Interviewer: The chemical problem at this site is its mixture. Acids, arginines and lysines crowd together beside small greasy patches and loops with exposed backbone, so a binder must answer charge and still find surface to pack against. The target is a bacterial enamine/imine deaminase, and the binder is a 74-residue miniprotein.
Target sequence: MSHGIEHIDVNGWLPTATIHNGIAYLSGVVPAEGTSVAAQTRSVLDQIDGRLARCGTSKKYLLEVSIWLSDISTFGEMNPVYIEWLHGIPPPARACVEAKLARPEWTVEIRVNAVVPK
Starting binder: SREALRARVVAELRAAGYREVPPPRDTGRVLQFEVPESEARALADRYSSPERPDTVAAPERQGDRTYLYVVLER

Here is the predicted structure of the unmutated complex.
Amino acid sequence: MSHGIEHIDVNGWLPTATIHNGIAYLSGVVPAEGTSVAAQTRSVLDQIDGRLARCGTSKKYLLEVSIWLSDISTFGEMNPVYIEWLHGIPPPARACVEAKLARPEWTVEIRVNAVVPK
Amino acid sequence: SREALRARVVAELRAAGYREVPPPRDTGRVLQFEVPESEARALADRYSSPERPDTVAAPERQGDRTYLYVVLER
């Protein structure tokens, strides 16, 4: 038993999300397609939309967004895509830093937490 | 009521020919439908429009299948 912790879509060793006390904690999301930073960012954000919806929530309820870039100099390629994705939504708390990602072809990874409304 | 909203959304999507599948969370807050990939964005936009303030939707591809999730915000 999960101590009031719900696991969404355990796929091997990672769930899509865990949910506890009305908050969804998504696993980090990496690109499924795209070769440019902008295209990879769009791929990641589209996936996040679907995963939030599976949890019964949406980007309207974001609390925190963590962004890792393989090369911090690409911030200007990622950020416009992110801002457009949030158009009309109060921005969540955010951190964006550089990190070596698990595969060399990935330029961005994003992880989010969100409220799951009752 | 959420149940009335759910019934209306289900009726609309079934009438359009889409098949409901069990949602990943059975809380009554999210619906899941199998939809053609080519239609998924338009459907998600329809249920996320300002004209439908009680729903938001997103598509997701899982292998060869594409799903629409409709979140009931009522």
């Amino acid at each position: 038993m999960s101590h009031g912790i719900e696991h969404i879509d355990v796929n091997g060793w990672l769930p899509t999300a865990t949910i506890h006390n009305g908050i969804a904690y998504l696993s980090g999301v990496v690109p499924a397609e795209g070769t440019s930073v902008a295209a990879q960012t769009r791929s990641v954000l589209d996936q996040i939309d679907g995963r939030l919806a599976r949890c019964g929530t949406s980007k309207k309820y974001l609390l925190e967004v963590s962004i890792w870039l393989s090369d911090i100099s690409t911030f200007g390629e990622m950020n416009p895509v992110y801002i457009e994705w949030l158009h009309g939504i109060p921005p969540p708390a955010r951190a964006c830093v550089e990190a070596k990602l698990a595969r060399p072809e990935w330029t961005v990874e994003i992880r989010v937490n969100a409220v799951v409304p009752k | 009521s959420r149940e009335a909203l759910r019934a209306r959304v289900v009726a609309e999507l079934r009438a359009a020919g889409y098949r409901e599948v069990p949602p990943p969370r059975d809380t009554g807050r999210v619906l899941q439908f199998e939809v053609p990939e080519s239609e998924a964005r338009a459907l998600a936009d329809r249920y996320s429009s300002p004209e439908r303030p009680d729903t938001v939707a997103a598509p997701e591809r899982q292998g060869d299948r594409t799903y629409l999730y409709v979140v009931l915000e009522r």
What holds the starting complex together?

Designer: Everything here is computed, not measured: a structure-prediction model's score for the interface, rather than a lab assay, says whether a mutant gains or loses. In the starting model, binder R25, in a loop, pairs with the target's E6 and packs on I8, I19 and C55. Binder R41, on helix 2, forms a salt bridge with D46. On the strands, binder E60 and Y69 both meet the target's R54. Binder R29 hydrogen-bonds to loop backbone at G56, P117 and K118, and E73 pairs with K60.

Interviewer: Take strand 2 first, with P59E, E60Y and Q62F. P59 only grazes the target's G50, E60 packs on and salt-bridges R54, and Q62 lightly touches R54. What happens?

Designer: This mutant is predicted to impair binding. The model settles on no reliable placement, so there are no new contacts to read and nothing shows which mutation is responsible.

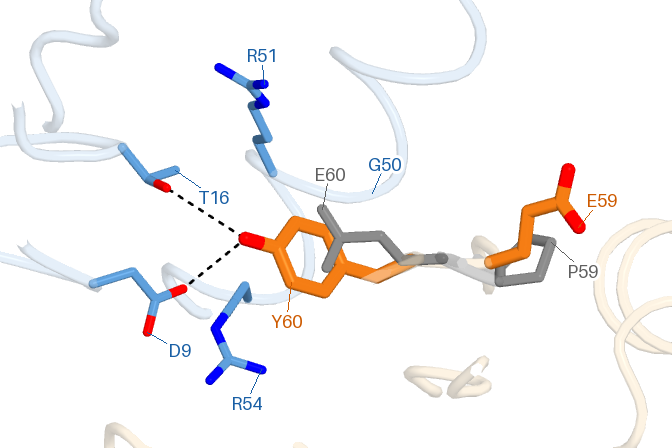
Close-up of E60Y and P59E, with old side chains gray, new ones orange, and the target's D9, T16, G50, R51 and R54 blue. Here and below, any dashes link polar atoms that lie close in one sampled model; the text follows the consensus of the predictions, so the two can differ.

Interviewer: Next, R25V, A58Y and V71N. R25 has the E6 salt bridge and its packing, A58 on strand 2 packs on the target's D49, and V71 on strand 3 packs on A53 and G56.

Designer: Binding is predicted to be impaired, and by a large margin. Again the pose is unreliable. One possible cause is size: tyrosine is far bulkier than the alanine that sits against D49. The three mutations can't be separated, though.

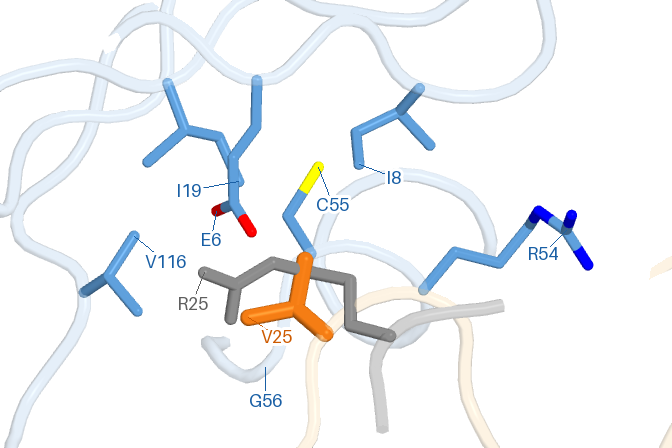
Close-up of R25V with the target's E6, I8, I19, R54, C55, G56 and V116.

Interviewer: What about R41Q, Q62R and Y69H? R41 pairs with the target's D46, Q62 grazes R54, and Y69 packs on A53 and R54 while hydrogen-bonding to R54.

Designer: The model predicts a large loss of binding, with no dependable pose. Q62R may contribute, since it brings a second positive charge close to the target's R54, and like charges repel.

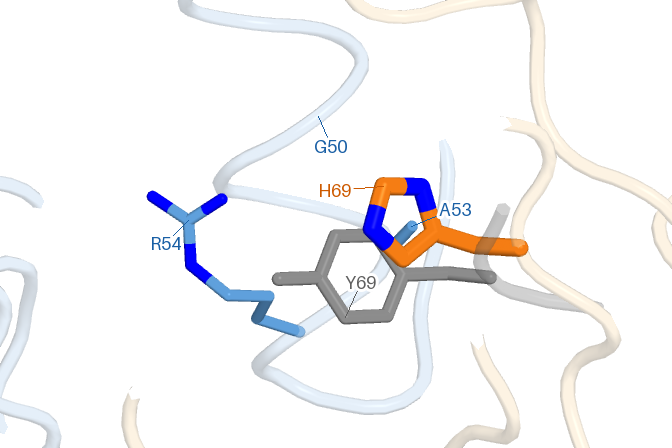
Close-up of Y69H with the target's G50, A53 and R54.

Interviewer: Now E3R on helix 1, E20Q in a loop and E60M on strand 2. Only E60 has steady contacts, its packing and salt bridge with the target's R54.

Designer: Predicted binding stays about where it was, so the current lead is kept. M60 packs on the target's G50, R51 and R54, and the neighboring Q62 gains a hydrogen bond to R54. The extra packing probably offsets the lost charge pair. Positions 3 and 20 still touch nothing steadily.

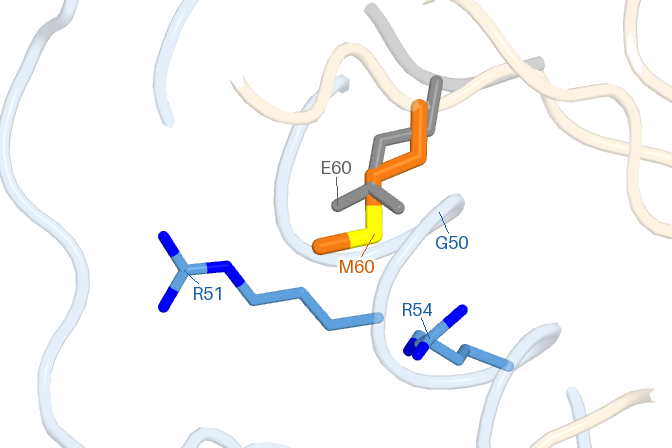
Close-up of E60M with the target's G50, R51 and R54.

Interviewer: R25N, Y69W and V71A change three contact residues: R25 at E6 and its greasy neighbors, Y69 at A53 and R54, V71 at A53 and G56.

Designer: This one is predicted to impair binding severely, and no trustworthy interface emerges. Tyrosine offers both a ring and a hydroxyl, and tryptophan lacks the hydroxyl, which may matter beside the target's R54. The blame could equally lie with the other two mutations.

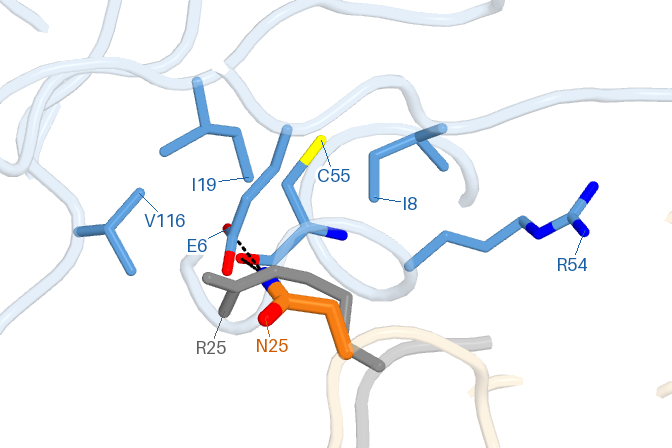
Close-up of R25N with the target's E6, I8, I19, R54, C55 and V116.

Interviewer: And R25G, Y69F and E73R? R25 and Y69 are as before, while E73, near the binder's end, salt-bridges the target's K60 and hydrogen-bonds to Y61.

Designer: Much weaker binding is predicted, again without a usable pose. E73R swaps an acid for a base opposite the target's K60, so attraction likely becomes repulsion. How much of the loss that explains is unknown.

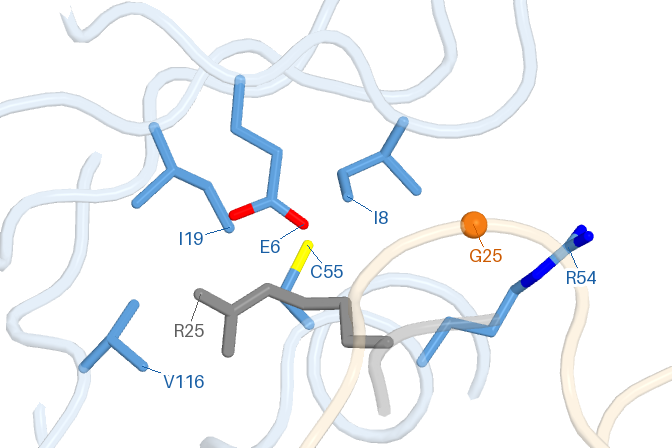
Close-up of R25G, laid onto the earlier design's pose, with the target's E6, I8, I19, R54, C55 and V116.

Interviewer: Consider R2L, E60Q and V71I. R2 on helix 1 hydrogen-bonds to the backbone of the target's K118, E60 holds R54, and V71 packs on A53 and G56.

Designer: The mutant is predicted to impair binding, though less drastically than the previous one. No clear pose is available. Leucine's side chain cannot form R2's hydrogen bond, which is one possible cost among three mutations.

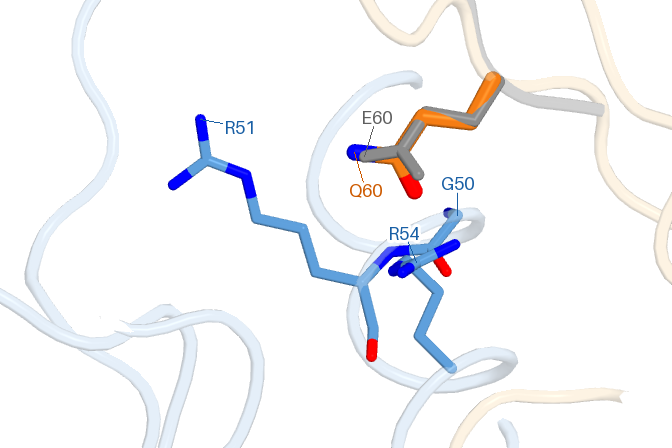
Close-up of E60Q with the target's G50, R51 and R54.

Interviewer: R25L, T27D and E60Y come next. R25 and E60 carry their salt bridges to the target's E6 and R54, and T27, in the same loop as R25, has no steady contact.

Designer: A large drop in binding is predicted. The model can't place this mutant confidently, and the contacts don't say which mutation matters most.

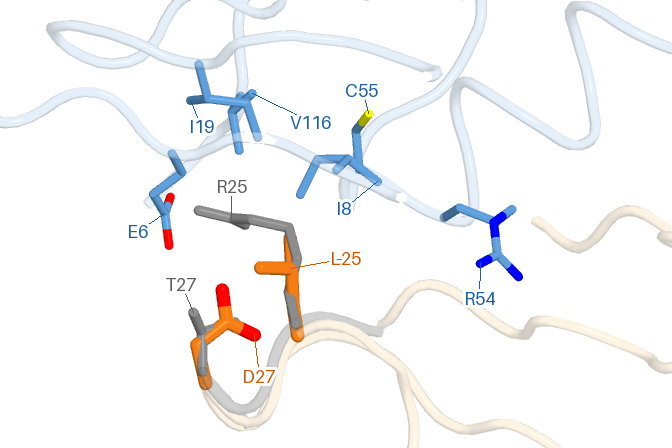
Close-up of R25L and T27D with the target's E6, I8, I19, R54, C55 and V116.

Interviewer: How about R25T, R41L and Y69E, which touch the partners of E6, D46 and R54 all at once?

Designer: Binding is again predicted to be heavily impaired, and the pose is lost. R41L removes the positive charge facing the target's D46, a plausible part of the damage, but the mutations were made together.

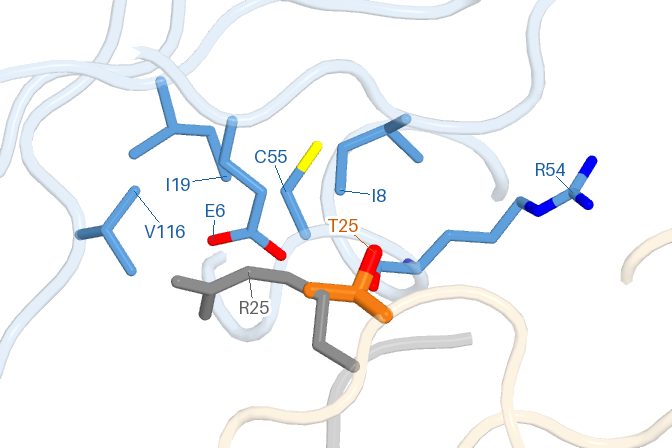
Close-up of R25T, laid onto the earlier design's pose, with the target's E6, I8, I19, R54, C55 and V116.

Interviewer: Then R2W, R29W and V30R. R2 and R29 hydrogen-bond to target loop backbone, R29 also packs on P117, and V30 on strand 1 lightly touches A53, R54 and G56.

Designer: The prediction is a large loss, with no reliable arrangement. V30R places a positive charge near the target's R54, where repulsion is likely. The two tryptophans may also contribute.

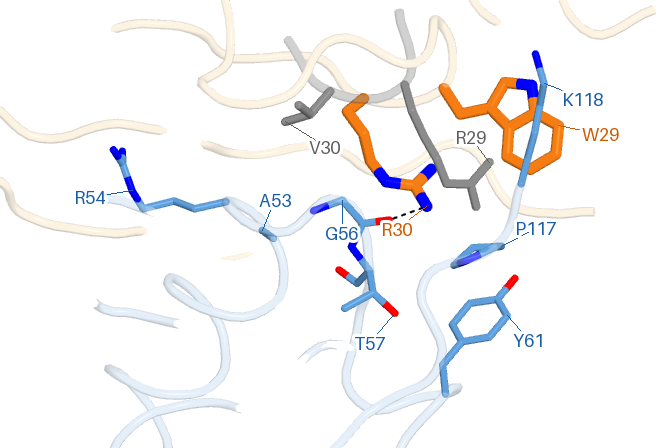
Close-up of R29W and V30R with the target's A53, R54, G56, T57, Y61, P117 and K118.

Interviewer: P24V, R25L and Q62I make the binder greasier. P24 packs on the target's R54, R25 has its E6 salt bridge, and Q62 barely reaches R54.

Designer: No real change in binding is predicted, and the current lead stands. V24 now packs on the target's D9 and L25 on I8, while I62 still only grazes R54. Elsewhere V30 packs on G56 and Y69 on G50, but E60 stops packing on R54. The new packing may compensate for what R25 gave up, so that arginine is not strictly indispensable in the model.

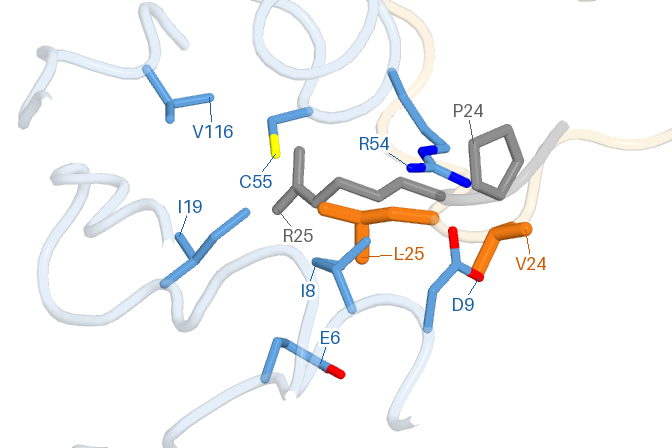
Close-up of R25L and P24V with the target's E6, I8, D9, I19, R54, C55 and V116.

Interviewer: P59E and E60Y return, this time with Q32A on strand 1. Q32 has no steady contact, P59 grazes the target's G50, and E60 holds R54.

Designer: This mutant is predicted to improve binding by a large margin and becomes the current lead. Y60 packs on the target's G50, R51 and R54. A broad aromatic ring suits arginine side chains, which probably helps. E59 still just brushes G50, and A32 touches nothing. Yet P59E and E60Y also appeared in the first mutant, which lost, so their value seems to depend on what accompanies them.

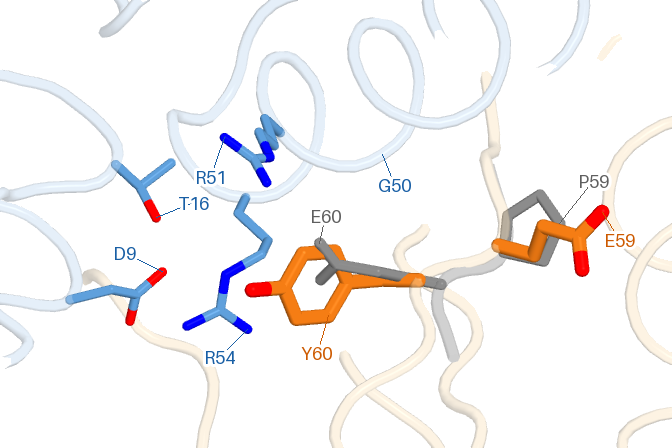
Close-up of E60Y and P59E with the target's D9, T16, G50, R51 and R54.

Interviewer: On that lead, try E20V, V21L and Q62F. None of the three old residues has a steady contact.

Designer: Binding is predicted to improve again, plainly, and this is the new current lead. F62 packs on the target's D9 and N11, most likely because its ring offers more surface than glutamine. Y60 also gains a hydrogen bond to D9, R29 one to Y61, and V30 packs on G56. In exchange, R25 loses its packing on E6, I8 and I19. Positions 20 and 21 remain off the target.

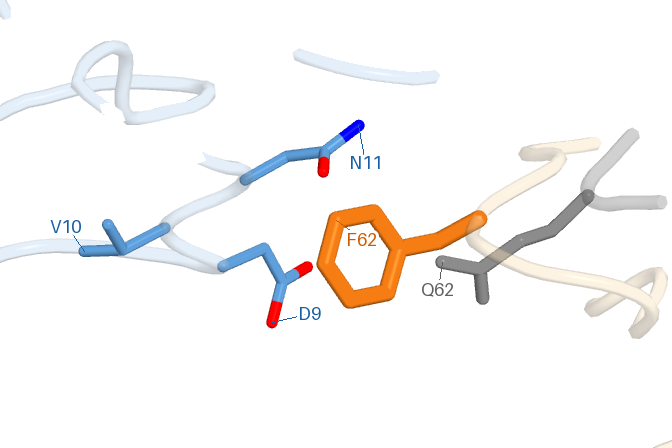
Close-up of Q62F with the target's D9, V10 and N11.

Interviewer: P24E, R41N and E59N follow. P24 packs on the target's R54, R41 pairs with D46, and E59 skims G50.

Designer: The model foresees a severe loss and offers no firm pose. Asparagine is uncharged, so R41N gives up the attraction to the target's D46, a likely contributor. An acid near R54 might have looked attractive, but P24E does not rescue this combination.

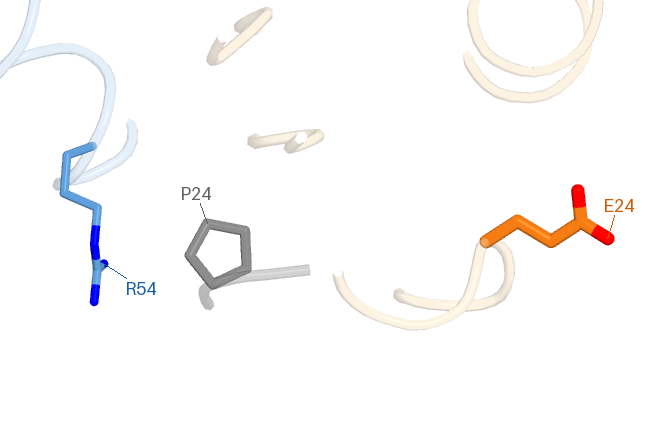
Close-up of P24E, laid onto the earlier design's pose, with the target's R54.

Interviewer: A7E on helix 1, T27S in the loop and E34D on strand 1 are gentler. Only T27 comes near the target, lightly touching K118.

Designer: Binding is predicted to hold steady, and the lead doesn't change. S27 loses the slight touch on K118, while the backbone of P24 gains a hydrogen bond to the target's R54 and R29 gains one to the backbone of G56. Small changes at the edge probably cost little.

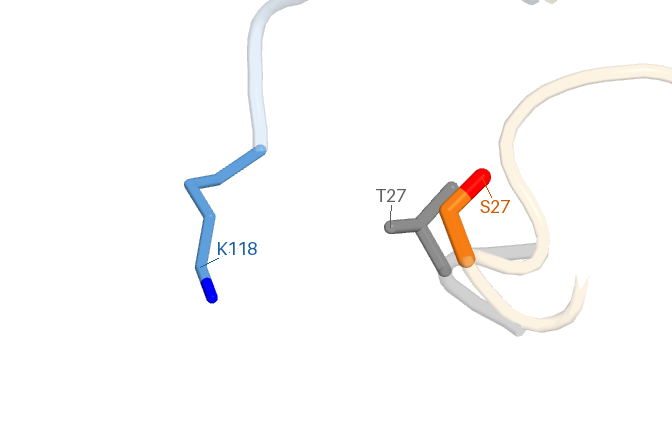
Close-up of T27S with the target's K118.

Interviewer: And E34D, E51D and R74N, where none of the old residues makes steady contact?

Designer: Predicted binding is essentially unchanged, so the current lead remains. The new residues don't touch the target either. Around them, R29 packs on K118, and E73 trades its hydrogen bond to Y61 for one to S58 plus packing on K60. R2 loses its hydrogen bond to K118's backbone.

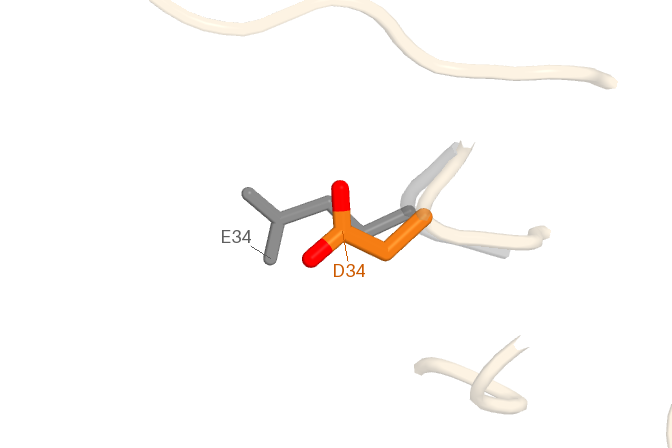
Close-up of E34D, with no target residue close enough to be drawn.

Interviewer: Now A7E, E37L and V71N. A7 and E37 sit on helices away from the target, and V71 packs on A53 and G56.

Designer: The mutant is predicted to improve binding plainly, and it takes over as the current lead. N71 only brushes the target's T57 and S58, though its polar side chain suits those polar neighbors. R25 now packs on G56 and V116, and R41 adds a salt bridge to E33. Three hydrogen bonds disappear, from R2, R25 and R29. The contacts don't settle which mutation brings the gain.

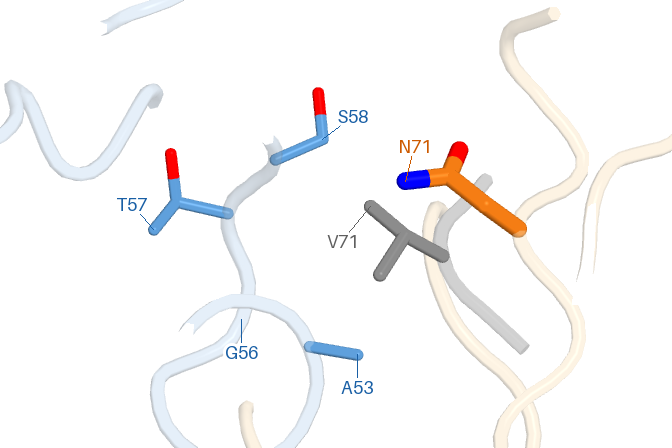
Close-up of V71N with the target's A53, G56, T57 and S58.

Interviewer: Next, R29Y, R41K and Y60H. R29 packs on P117 and bonds to K118's backbone, R41 pairs with E33 and D46, and Y60 packs on D9, T16, G50, R51 and R54, with hydrogen bonds to D9 and T16.

Designer: A large loss of binding is predicted, and the pose falls apart. Histidine is smaller than tyrosine and has no hydroxyl, so it may not cover the same neighbors. R41K keeps its charge, yet doesn't save the mutant.

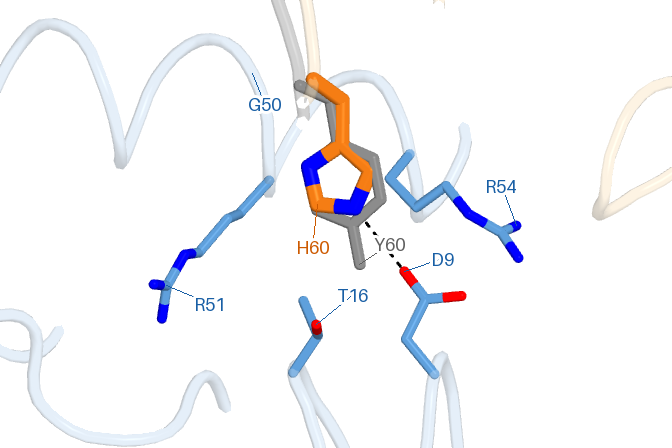
Close-up of Y60H with the target's D9, T16, G50, R51 and R54.

Interviewer: Which design is best overall?

Designer: The one carrying A7E, E20V, V21L, Q32A, E37L, P59E, E60Y, Q62F and V71N. Its predicted binding is far better than the start's, and its modelled interface is confident.
Best design: SREALRERVVAELRAAGYRVLPPPRDTGRVLAFEVPLSEARALADRYSSPERPDTVAAEYRFGDRTYLYVNLER

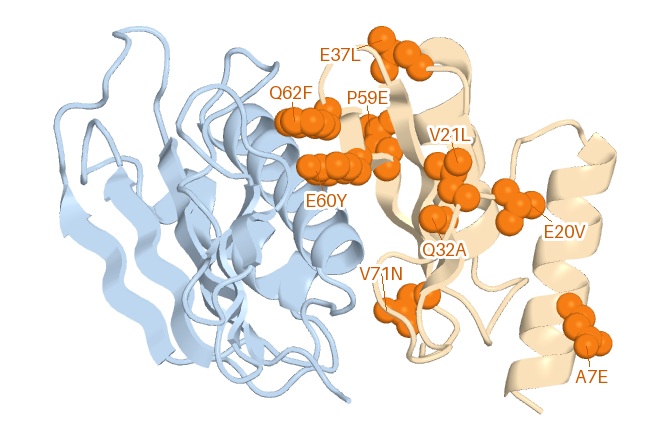
The whole final complex, target pale blue and binder pale orange, with the side chains that differ from the start as orange spheres.

Interviewer: So what does this target want from a binder?

Designer: The predictions favor an aromatic patch on strand 2. Y60 reaches the target's D9, T16, G50, R51 and R54, and F62 packs on D9 and V10. Both also appear in losing mutants, so the surroundings count. Methionine at 60 and isoleucine at 62 look tolerable, while Q62R belongs to a heavy loss.

Beside them, Y69 packs on A53 and R54. Histidine, tryptophan, phenylalanine and glutamate there all came with large losses, always in company, so keeping tyrosine is the safer choice.

Arginine is favored at 41, facing the acids E33 and D46, and at 29, by P117 and K118. Every replacement tried at either position sat in a badly losing mutant. Arginine also looks best at 25, near E6, although leucine there was once neutral. An acid at 73 suits K60 and Y61.

What to avoid is added positive charge near R54 or K60, and probably bulk at 58, against D49. Position 71 stays open: asparagine appears in both a large loss and the best design. Since the mutations came in threes, each of these lessons is a lead to test singly.